Interviewer: The target is the (S)-ureidoglycine aminohydrolase cupin domain-containing protein from Sphingopyxis, with this sequence: MVGKAIVAVPNAPKEGKMDTNRTTAPHKLVPLDPAVAIDGLHPLPDPEGAVVQGGARSFYRSADGQIDVGVWQGSAGRVAIAAYPSDELWHIVSGKVYFVSETGEAQSFGAGDCFVLPKGYSGTAEFSDNFRKVYAMSPALGTV

The starting minibinder is: MLTKEELRELILEYIKGFMAQAISHSSAVLEDISEEELREYVREWLEEEGEKMPNVEVIIFSLSFDLAEDGYDVKKELYGAFADVVMEYLEQ

The two are predicted to dock like this:
């Protein structure tokens, strides 16, 4: 019911008042829907010629802006990762992903797997068809 | 201690990373935004949200995600304008 009624509102008014997902009421639990429809896939910023589209629905963002939690969907293909800007927990809902780091280490993950893509990671990721993850990401530790 | 120029370059690097990430994580239909509209959005956002954030990296992360969730396709040509408004805020 809360913002997740029958019709998603990804195109709610973009003018005027900012629509914030940040919660200021930490005593209310925030459910996620791993099967949520994601309609607004966009080309990832990868100039290498391979086109992977991605999109997400954010379900939670902290009041201090330090964490975003949601569901991401991607098309099949390969993308370059150059110094990933955040630490990100991945829980794969469907599909597979294959990583090769800049030092050549290869790692594969599929549905049901969890792992962390750490800030600063460089390499490539190759997604299967029907790839979907639950994620939690942070721009890394703040400093004092 | 960063010089003003070093700080601006750091902010540009944050924008480069986080704007790309935010666009890949948006479900909105993305539309272009003019430089004037972007400056106004960023200034208003900082006035409302800036003090809630622990540092400039989190500011740019959260601001980039709000821009993309509000449906704005912030092109690379506008990163300088984005950075300039953030610099103005920090200098106050």
């Amino acid at each position: 019911m809360v913002g997740k009624a029958i019709v998603a509102v990804p195109n709610a008014p973009k003018e005027g008042k900012m629509d914030t997902n940040r919660t200021t009421a930490p005593h209310k639990l925030v459910p996620l829907d791993p099967a949520v429809a994601i309609d607004g896939l966009h080309p990832l910023p990868d100039p290498e010629g391979a086109v992977v589209q991605g999109g997400a629905r954010s379900f939670y963002r902290s009041a201090d802006g330090q964490i975003d939690v949601g569901v991401w969907q991607g098309s099949a293909g390969r993308v370059a990762i150059a110094a990933y800007p955040s630490d990100e927990l991945w829980h794969i809902v469907s599909g597979k992903v294959y990583f090769v780091s800049e030092t050549g280490e290869a790692q594969s993950f599929g549905a049901g797997d969890c792992f962390v893509l750490p800030k600063g990671y460089s390499g490539t990721a190759e997604f299967s068809d029907n790839f979907r993850k639950v994620y939690a990401m942070s721009p890394a530790l703040g400093t004092v | 201690m960063l010089t003003k120029e070093e700080l601006r370059e750091l902010i540009l690097e944050y924008i480069k990373g986080f704007m790309a990430q935010a666009i890949s994580h948006s479900s909105a239909v993305l539309e272009d935004i003019s430089e004037e509209e972007l400056r106004e959005y960023v200034r208003e956002w900082l006035e409302e949200e800036g003090e809630k954030m622990p540092n400039v990296e989190v500011i740019i992360f959260s601001l980039s995600f709000d821009l993309a969730e509000d449906g704005y396709d912030v092109k690379k040509e506008l990163y300088g304008a984005f950075a300039d408004v953030v610099m103005e805020y920090l200098e106050q």

Designer: Every structure and every change in binding described here is computed, not measured.

Interviewer: What happens in the mutant that takes the binder's Tyr72 to Glu?

Designer: Predicted binding is much weaker, and the mutant has no reliable placement on the target. Tyr72 sits in a loop and makes no consistent contact with the target, so the contacts don't explain the loss. The aromatic ring may help support the binder's own fold. The starting design remains the running best.

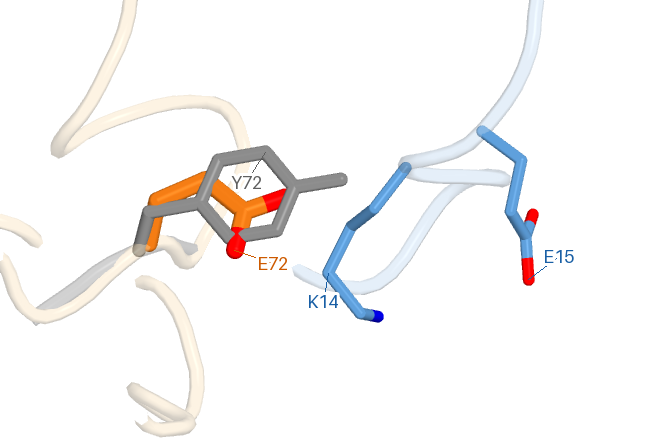
Tyr72 to Glu, overlaid on the earlier pose near the target's Lys14 and Glu15, with the old side chain in gray, the new one in orange and target residues in blue. These views use one predicted model apiece and draw its polar contacts as dashes; some don't hold up in repeat predictions, and the text doesn't count them.

Interviewer: And Phe18 to Met, in the binder's first helix?

Designer: Predicted affinity falls. Phe18 rests against the target's Pro85 and Pro139, whereas with Met the binding arrangement is uncertain. Proline rings make good partners for a flat aromatic face, and Met, though hydrophobic, probably cannot supply the same broad, rigid surface. Phe stays.

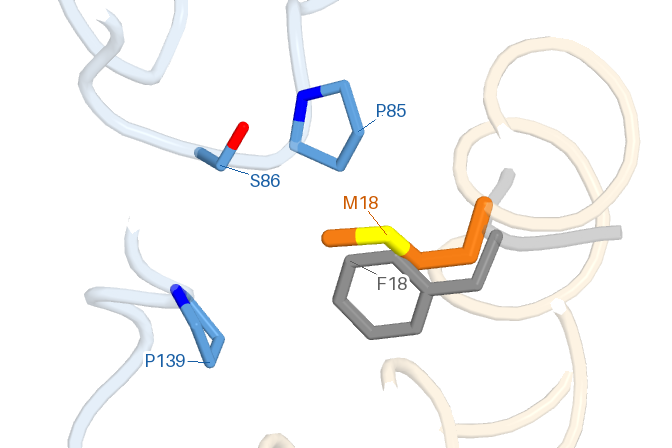
Phe18 to Met, with the target's Pro85, Ser86 and Pro139.

Interviewer: What about Phe61 to Ile, in the third helix?

Designer: That is predicted to be very damaging. Phe61 lies against the target's Asp68, Met137 and Pro139, and the Ile mutant finds no dependable pose. Ile is shorter and branches close to the backbone, so it may fail to reach across the patch that the ring covers. The mutation is dropped.

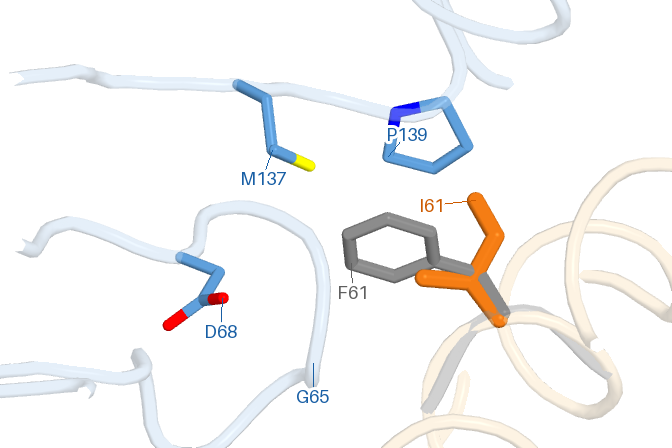
Phe61 to Ile, overlaid on the earlier pose beside the target's Asp68, Met137 and Pro139.

Interviewer: How does Ser26 to Leu fare, in the loop after the first helix?

Designer: Predicted binding is greatly reduced. Ser26 hydrogen-bonds through its backbone to the target's His42, and with Leu no clear binding mode emerges. Leu has the same backbone atoms, so the effect is presumably indirect: a bulkier side chain may crowd the loop or alter its shape. Ser is retained.

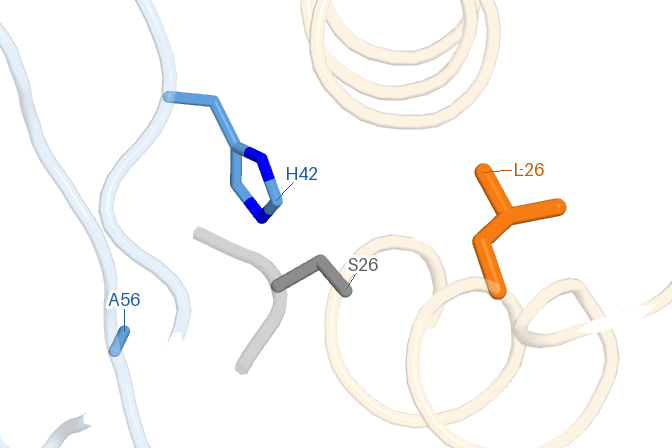
Ser26 to Leu, overlaid on the earlier pose near the target's His42 and Ala56.

Interviewer: What does the binder's Ser62 to Glu do?

Designer: Predicted affinity decreases sharply. From the third helix, Ser62 makes a hydrogen bond to the target's Arg22. Glu might seem a natural partner for arginine, yet the mutant cannot be placed with any confidence. The longer side chain may not fit, or its charge may be unwelcome near the target's Asp64. Ser stays here too.

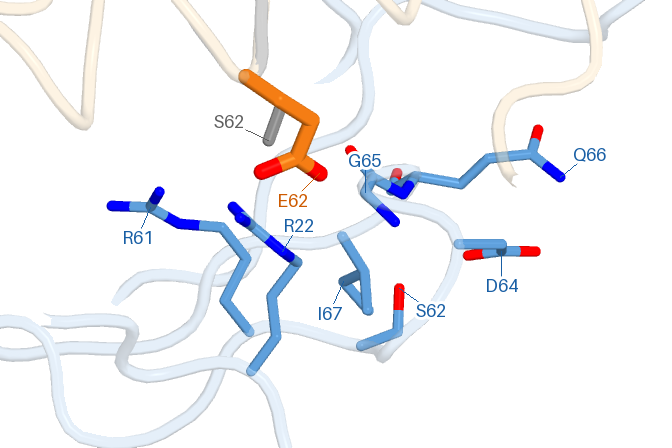
Ser62 to Glu, overlaid on the earlier pose among the target's Arg22, Arg61, Asp64 and Gly65.

Interviewer: And Glu57 to Arg, also in the third helix?

Designer: Predicted binding is far weaker. Glu57 forms a salt bridge with the target's Lys119 and touches Pro139. The Arg mutant has no trustworthy pose, plausibly because it brings a positive charge up to a lysine. The running best is still the starting design.

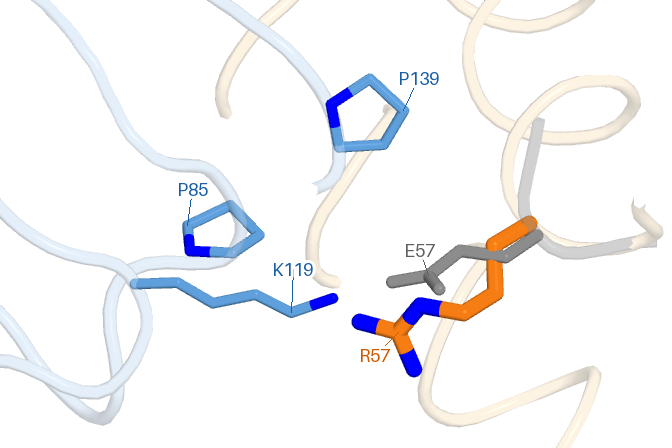
Glu57 to Arg, overlaid on the earlier pose with the target's Pro85, Lys119 and Pro139.

Interviewer: What about Glu57 to Asp?

Designer: It is predicted to be tolerated, with binding about unchanged. The shorter acid gives up the contacts with the target's Lys119 and Pro139 and instead hydrogen-bonds to the backbone of Gly142. The binder shifts, and its Glu49 and Ser62 both lose hold of the target's Arg22. So the Lys119 salt bridge appears replaceable, at least while this position stays acidic. With no gain, Glu is kept.

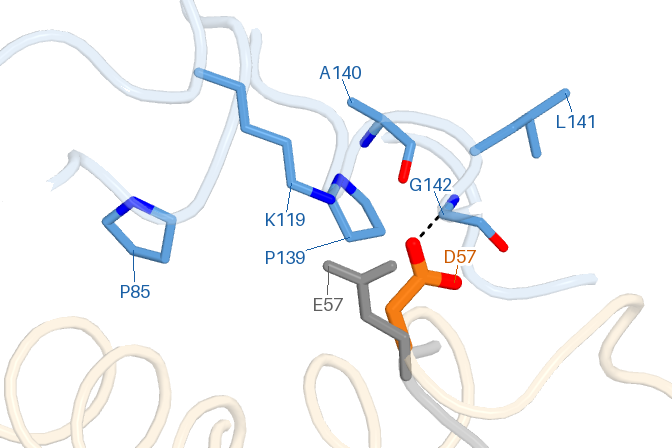
Glu57 to Asp, with the target's Lys119, Pro139 and Gly142.

Interviewer: In the first helix, what comes of Gln21 to Arg?

Designer: Predicted affinity falls steeply. Gln21 hydrogen-bonds to the target's Tyr84 and Ser86 while nestling against Pro85 and Met137. With Arg, the complex is poorly defined. A glutamine amide can both donate and accept hydrogen bonds, whereas the arginine side chain only donates and is longer and charged, so it probably mismatches this site. Gln remains.

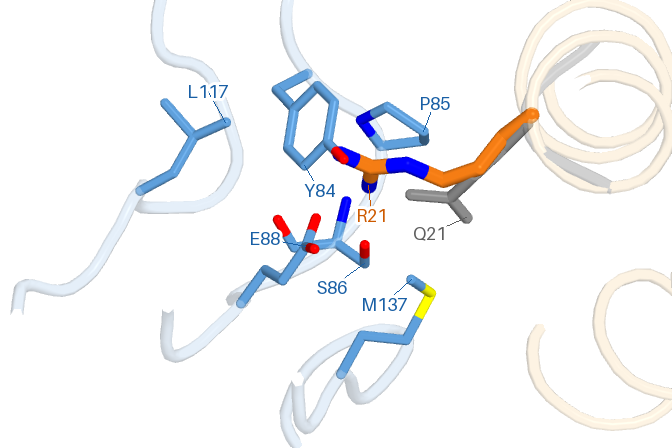
Gln21 to Arg, overlaid on the earlier pose with the target's Tyr84, Pro85, Ser86 and Met137.

Interviewer: And Phe65 to Leu, in the third helix?

Designer: Predicted binding is much stronger. Leu65 touches the same target residues as Phe65 does, namely Arg61, Asp68 and Met137, so the contacts alone don't account for the gain. The pose does shift, which suggests that the smaller side chain lets the helix settle more comfortably while keeping a hydrophobic contact with Met137. This mutant becomes the running best, and Leu65 is carried forward.

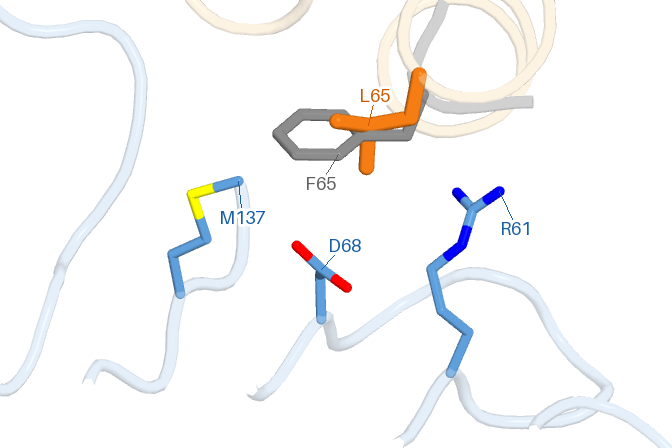
Phe65 to Leu, with the target's Arg61, Asp68 and Met137.

Interviewer: On that background, what does Ala20 to Lys do?

Designer: It is predicted to be highly damaging. Ala20, in the first helix, touches the target's Pro45 in the starting design but has no persistent contact in the running best. The Lys mutant has no settled pose, and no lost contact explains that. A long, charged side chain may be hard to accommodate so close to the target. Ala stays.

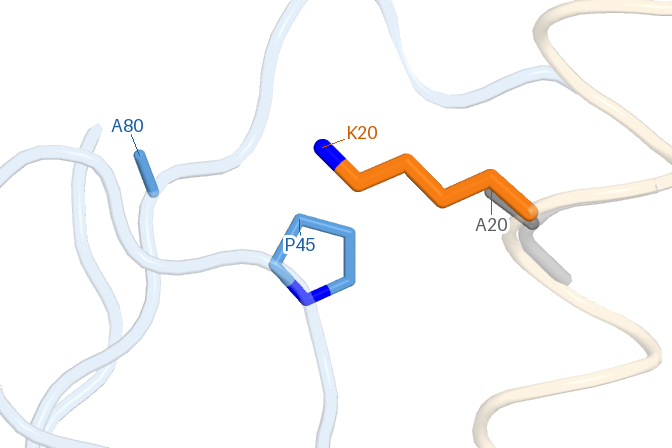
Ala20 to Lys, overlaid on the earlier pose near the target's Pro45 and Ala80.

Interviewer: What about His25 to Arg, at the end of that helix?

Designer: Predicted binding is severely reduced. His25 tucks in among the target's Ala56, Trp72, Tyr135 and Met137, and with Arg the binder's position becomes doubtful. That aromatic and largely nonpolar site probably suits a compact ring better than a long, positively charged chain, especially with the target's Lys133 nearby. His is kept.

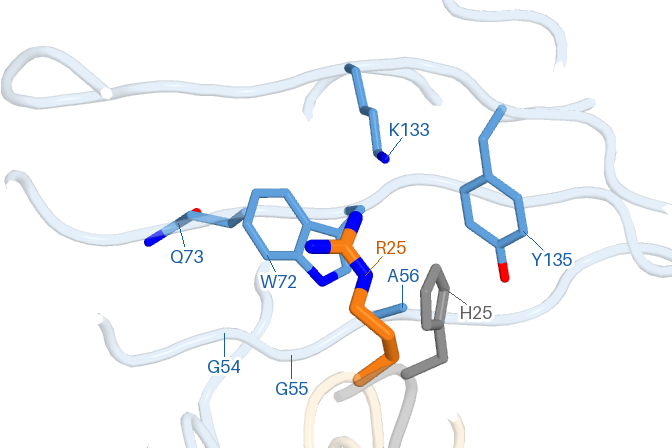
His25 to Arg, overlaid on the earlier pose with the target's Ala56, Trp72, Lys133 and Tyr135.

Interviewer: How does Glu57 to Lys compare with the running best?

Designer: Predicted affinity is far lower. Glu57 still pairs with the target's Lys119 and touches Pro139 in the running best, while the Lys mutant lacks a credible pose. Both Arg and Lys do badly here and Asp is tolerated without the salt bridge, so the likely problem is the added positive charge more than the lost pairing. Glu stays.

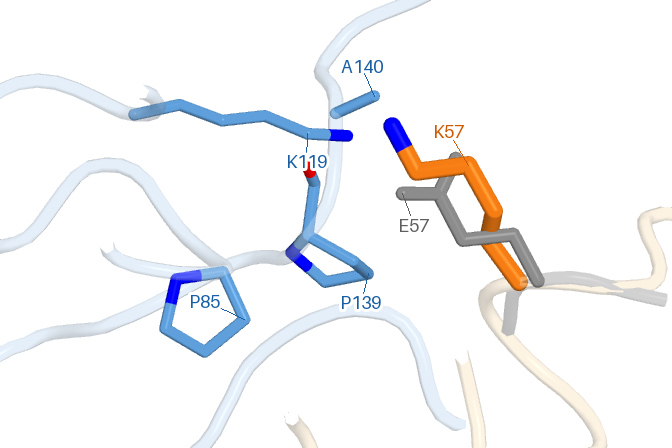
Glu57 to Lys, overlaid on the earlier pose with the target's Pro85, Lys119 and Pro139.

Interviewer: And Phe18 to Glu?

Designer: Predicted binding weakens greatly. The ring that covers the target's Pro85 and Pro139 is gone, and no convincing pose remains. A carboxylate would have to shed water to lie against those prolines, with little in return. Together with the Met result, this suggests the site prefers an aromatic ring, and Phe is retained.

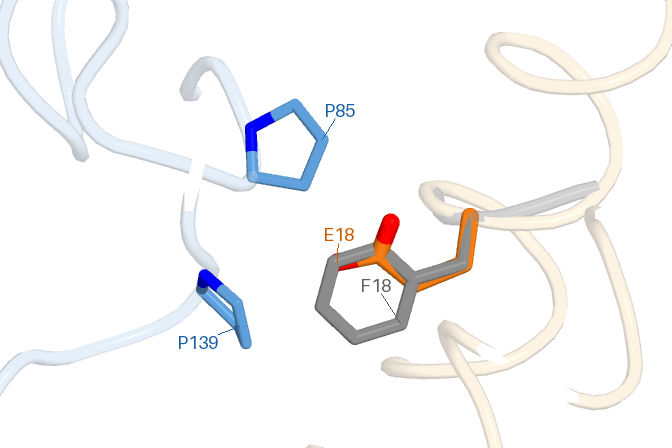
Phe18 to Glu, overlaid on the earlier pose beside the target's Pro85 and Pro139.

Interviewer: What happens with Glu69 to Arg, in the third helix?

Designer: That is predicted to be advantageous. Glu69 makes a salt bridge with the target's Arg61 but sits close to the like-charged Asp68. Arg69 reverses this, pairing with Asp68 while lying near Arg61, and it adds hydrogen bonds to the target's Ser58 and Tyr135. Since one charge conflict replaces another, those hydrogen bonds are a likely source of the gain. Elsewhere, the binder's Ala20 regains contact with the target's Pro45, and Glu49 loses its salt bridge to the target's Arg22. The running best now carries Leu65 and Arg69.

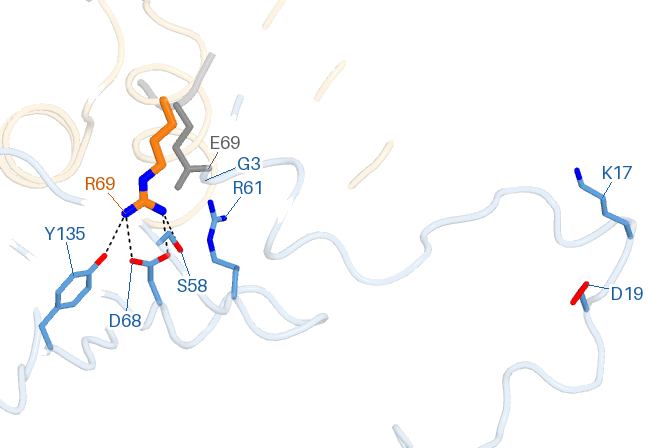
Glu69 to Arg, with the target's Ser58, Arg61, Asp68 and Tyr135.

Interviewer: And Ser27 to Pro, in the loop after the first helix?

Designer: Predicted affinity decreases a great deal. Ser27 sits against the target's Gly40 and hydrogen-bonds to the backbone of Ala56, while the Pro mutant has no well-defined pose. Proline has neither a hydroxyl nor a backbone NH to donate, and it restricts the chain, so it may both remove that bond and distort the loop. Ser remains.

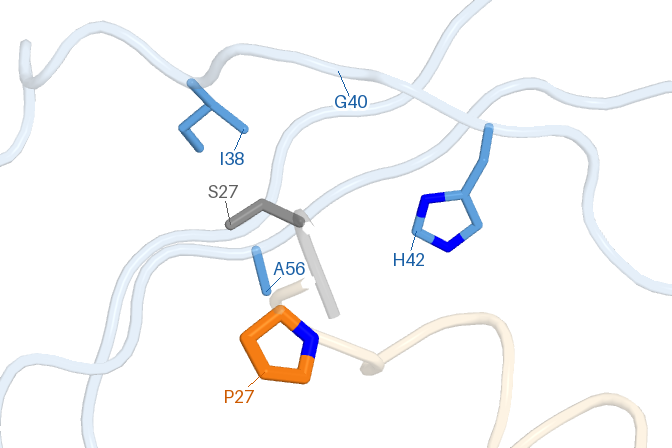
Ser27 to Pro, with the target's Ile38, Gly40, His42 and Ala56.

Interviewer: What about Arg69 to Phe?

Designer: Predicted binding is weaker. Phe69 only leans against the target's Ser58, without arginine's hydrogen bonds or its salt bridge to Asp68. The pose shifts, costing the binder's Ser24 hydrogen bonds with the target's Gly55 and Trp72, and Ala28 its bond to the target's His42. The binder's Ile23 gains a backbone bond to His42 and Glu49 recovers the target's Arg22, but these apparently do not compensate. Arg stays.

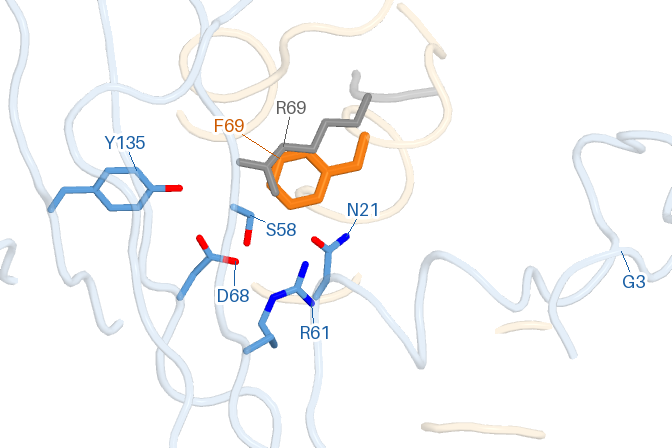
Arg69 to Phe, with the target's Ser58, Arg61, Asp68 and Tyr135.

Interviewer: And Arg69 to Tyr?

Designer: Predicted affinity falls here as well. Tyr69 lies against the target's Ser58 and Arg61 and hydrogen-bonds to Asp68, but the salt bridge and the bonds to Ser58 and Tyr135 are lost. The binder's Ser24 also loses a hydrogen bond to the target's Trp72, and Ser27 leaves Gly40. In return, the binder's His25 gains a backbone bond with the target's Ala56, and Glu49 and Asp66 pair with the target's Arg22. Arginine's ability to link Ser58, Asp68 and Tyr135 at once seems to matter more, and it is kept.

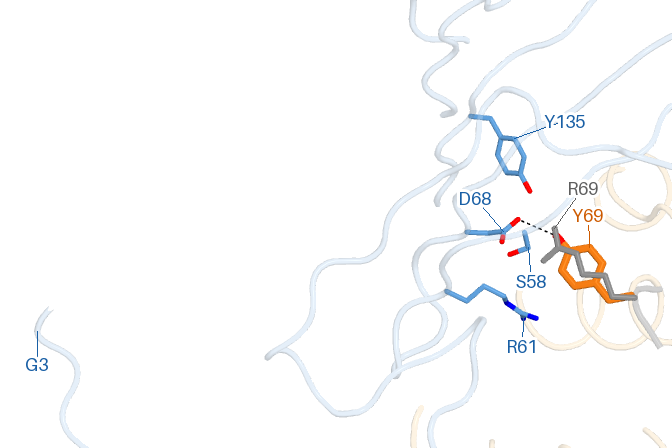
Arg69 to Tyr, with the target's Ser58, Arg61, Asp68 and Tyr135.

Interviewer: What does Ile23 to His do, in the first helix?

Designer: Predicted binding is strongly reduced. Ile23 makes a nonpolar contact with the target's Pro45, and the His mutant yields no reliable complex. A more polar, differently shaped side chain probably fits that proline less well, though it could also disturb the binder's own packing. The running best is unchanged.

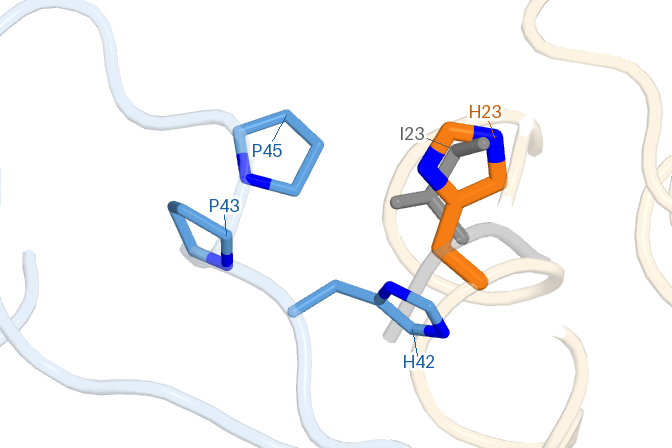
Ile23 to His, overlaid on the earlier pose with the target's His42, Pro43 and Pro45.

Interviewer: Which design is best overall?

Designer: The one combining Phe65 to Leu and Glu69 to Arg. Its predicted binding is much stronger than that of the starting design, and its interface is modelled with confidence. Its sequence is: MLTKEELRELILEYIKGFMAQAISHSSAVLEDISEEELREYVREWLEEEGEKMPNVEVIIFSLSLDLARDGYDVKKELYGAFADVVMEYLEQ

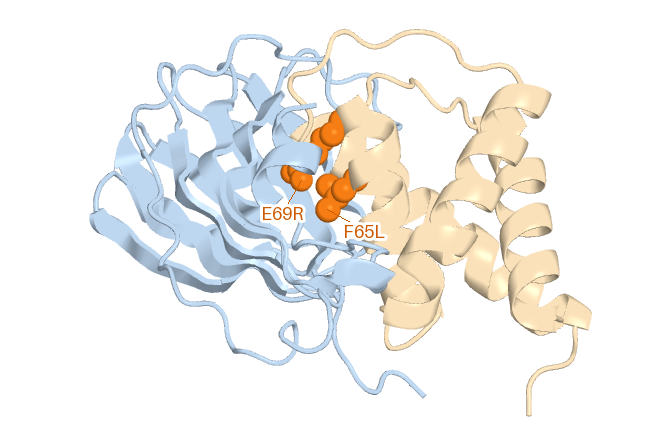
The whole final complex, with the target in pale blue, the binder in pale orange and the side chains that differ from the start as orange spheres.

Interviewer: So what does this target want from a binder?

Designer: The predictions favor an interface carried by the first helix, the loop after it and the third helix. They favor aromatic rings at binder positions 18 and 61, covering the target's Pro85, Met137 and Pro139, with Gln21 hydrogen-bonding to the target's Ser86 and His25 tucked against its Trp72 and Tyr135. Beside the target's Pro45, they prefer a small Ala20 and a nonpolar Ile23. Serines at 24, 26 and 27 help fasten the binder to the target's His42, Gly55 and Ala56, largely through bonds involving backbone atoms.

Along the third helix, they favor an acid at 57, a small Ser at 62, Leu over Phe at 65, and Arg at 69 to reach the target's Ser58, Asp68 and Tyr135. They disfavor positive side chains at binder positions 20, 21, 25 and 57, Glu at 18, 62 and 72, Leu or Pro in place of the loop serines at 26 and 27 respectively, and aromatic replacements for Arg69.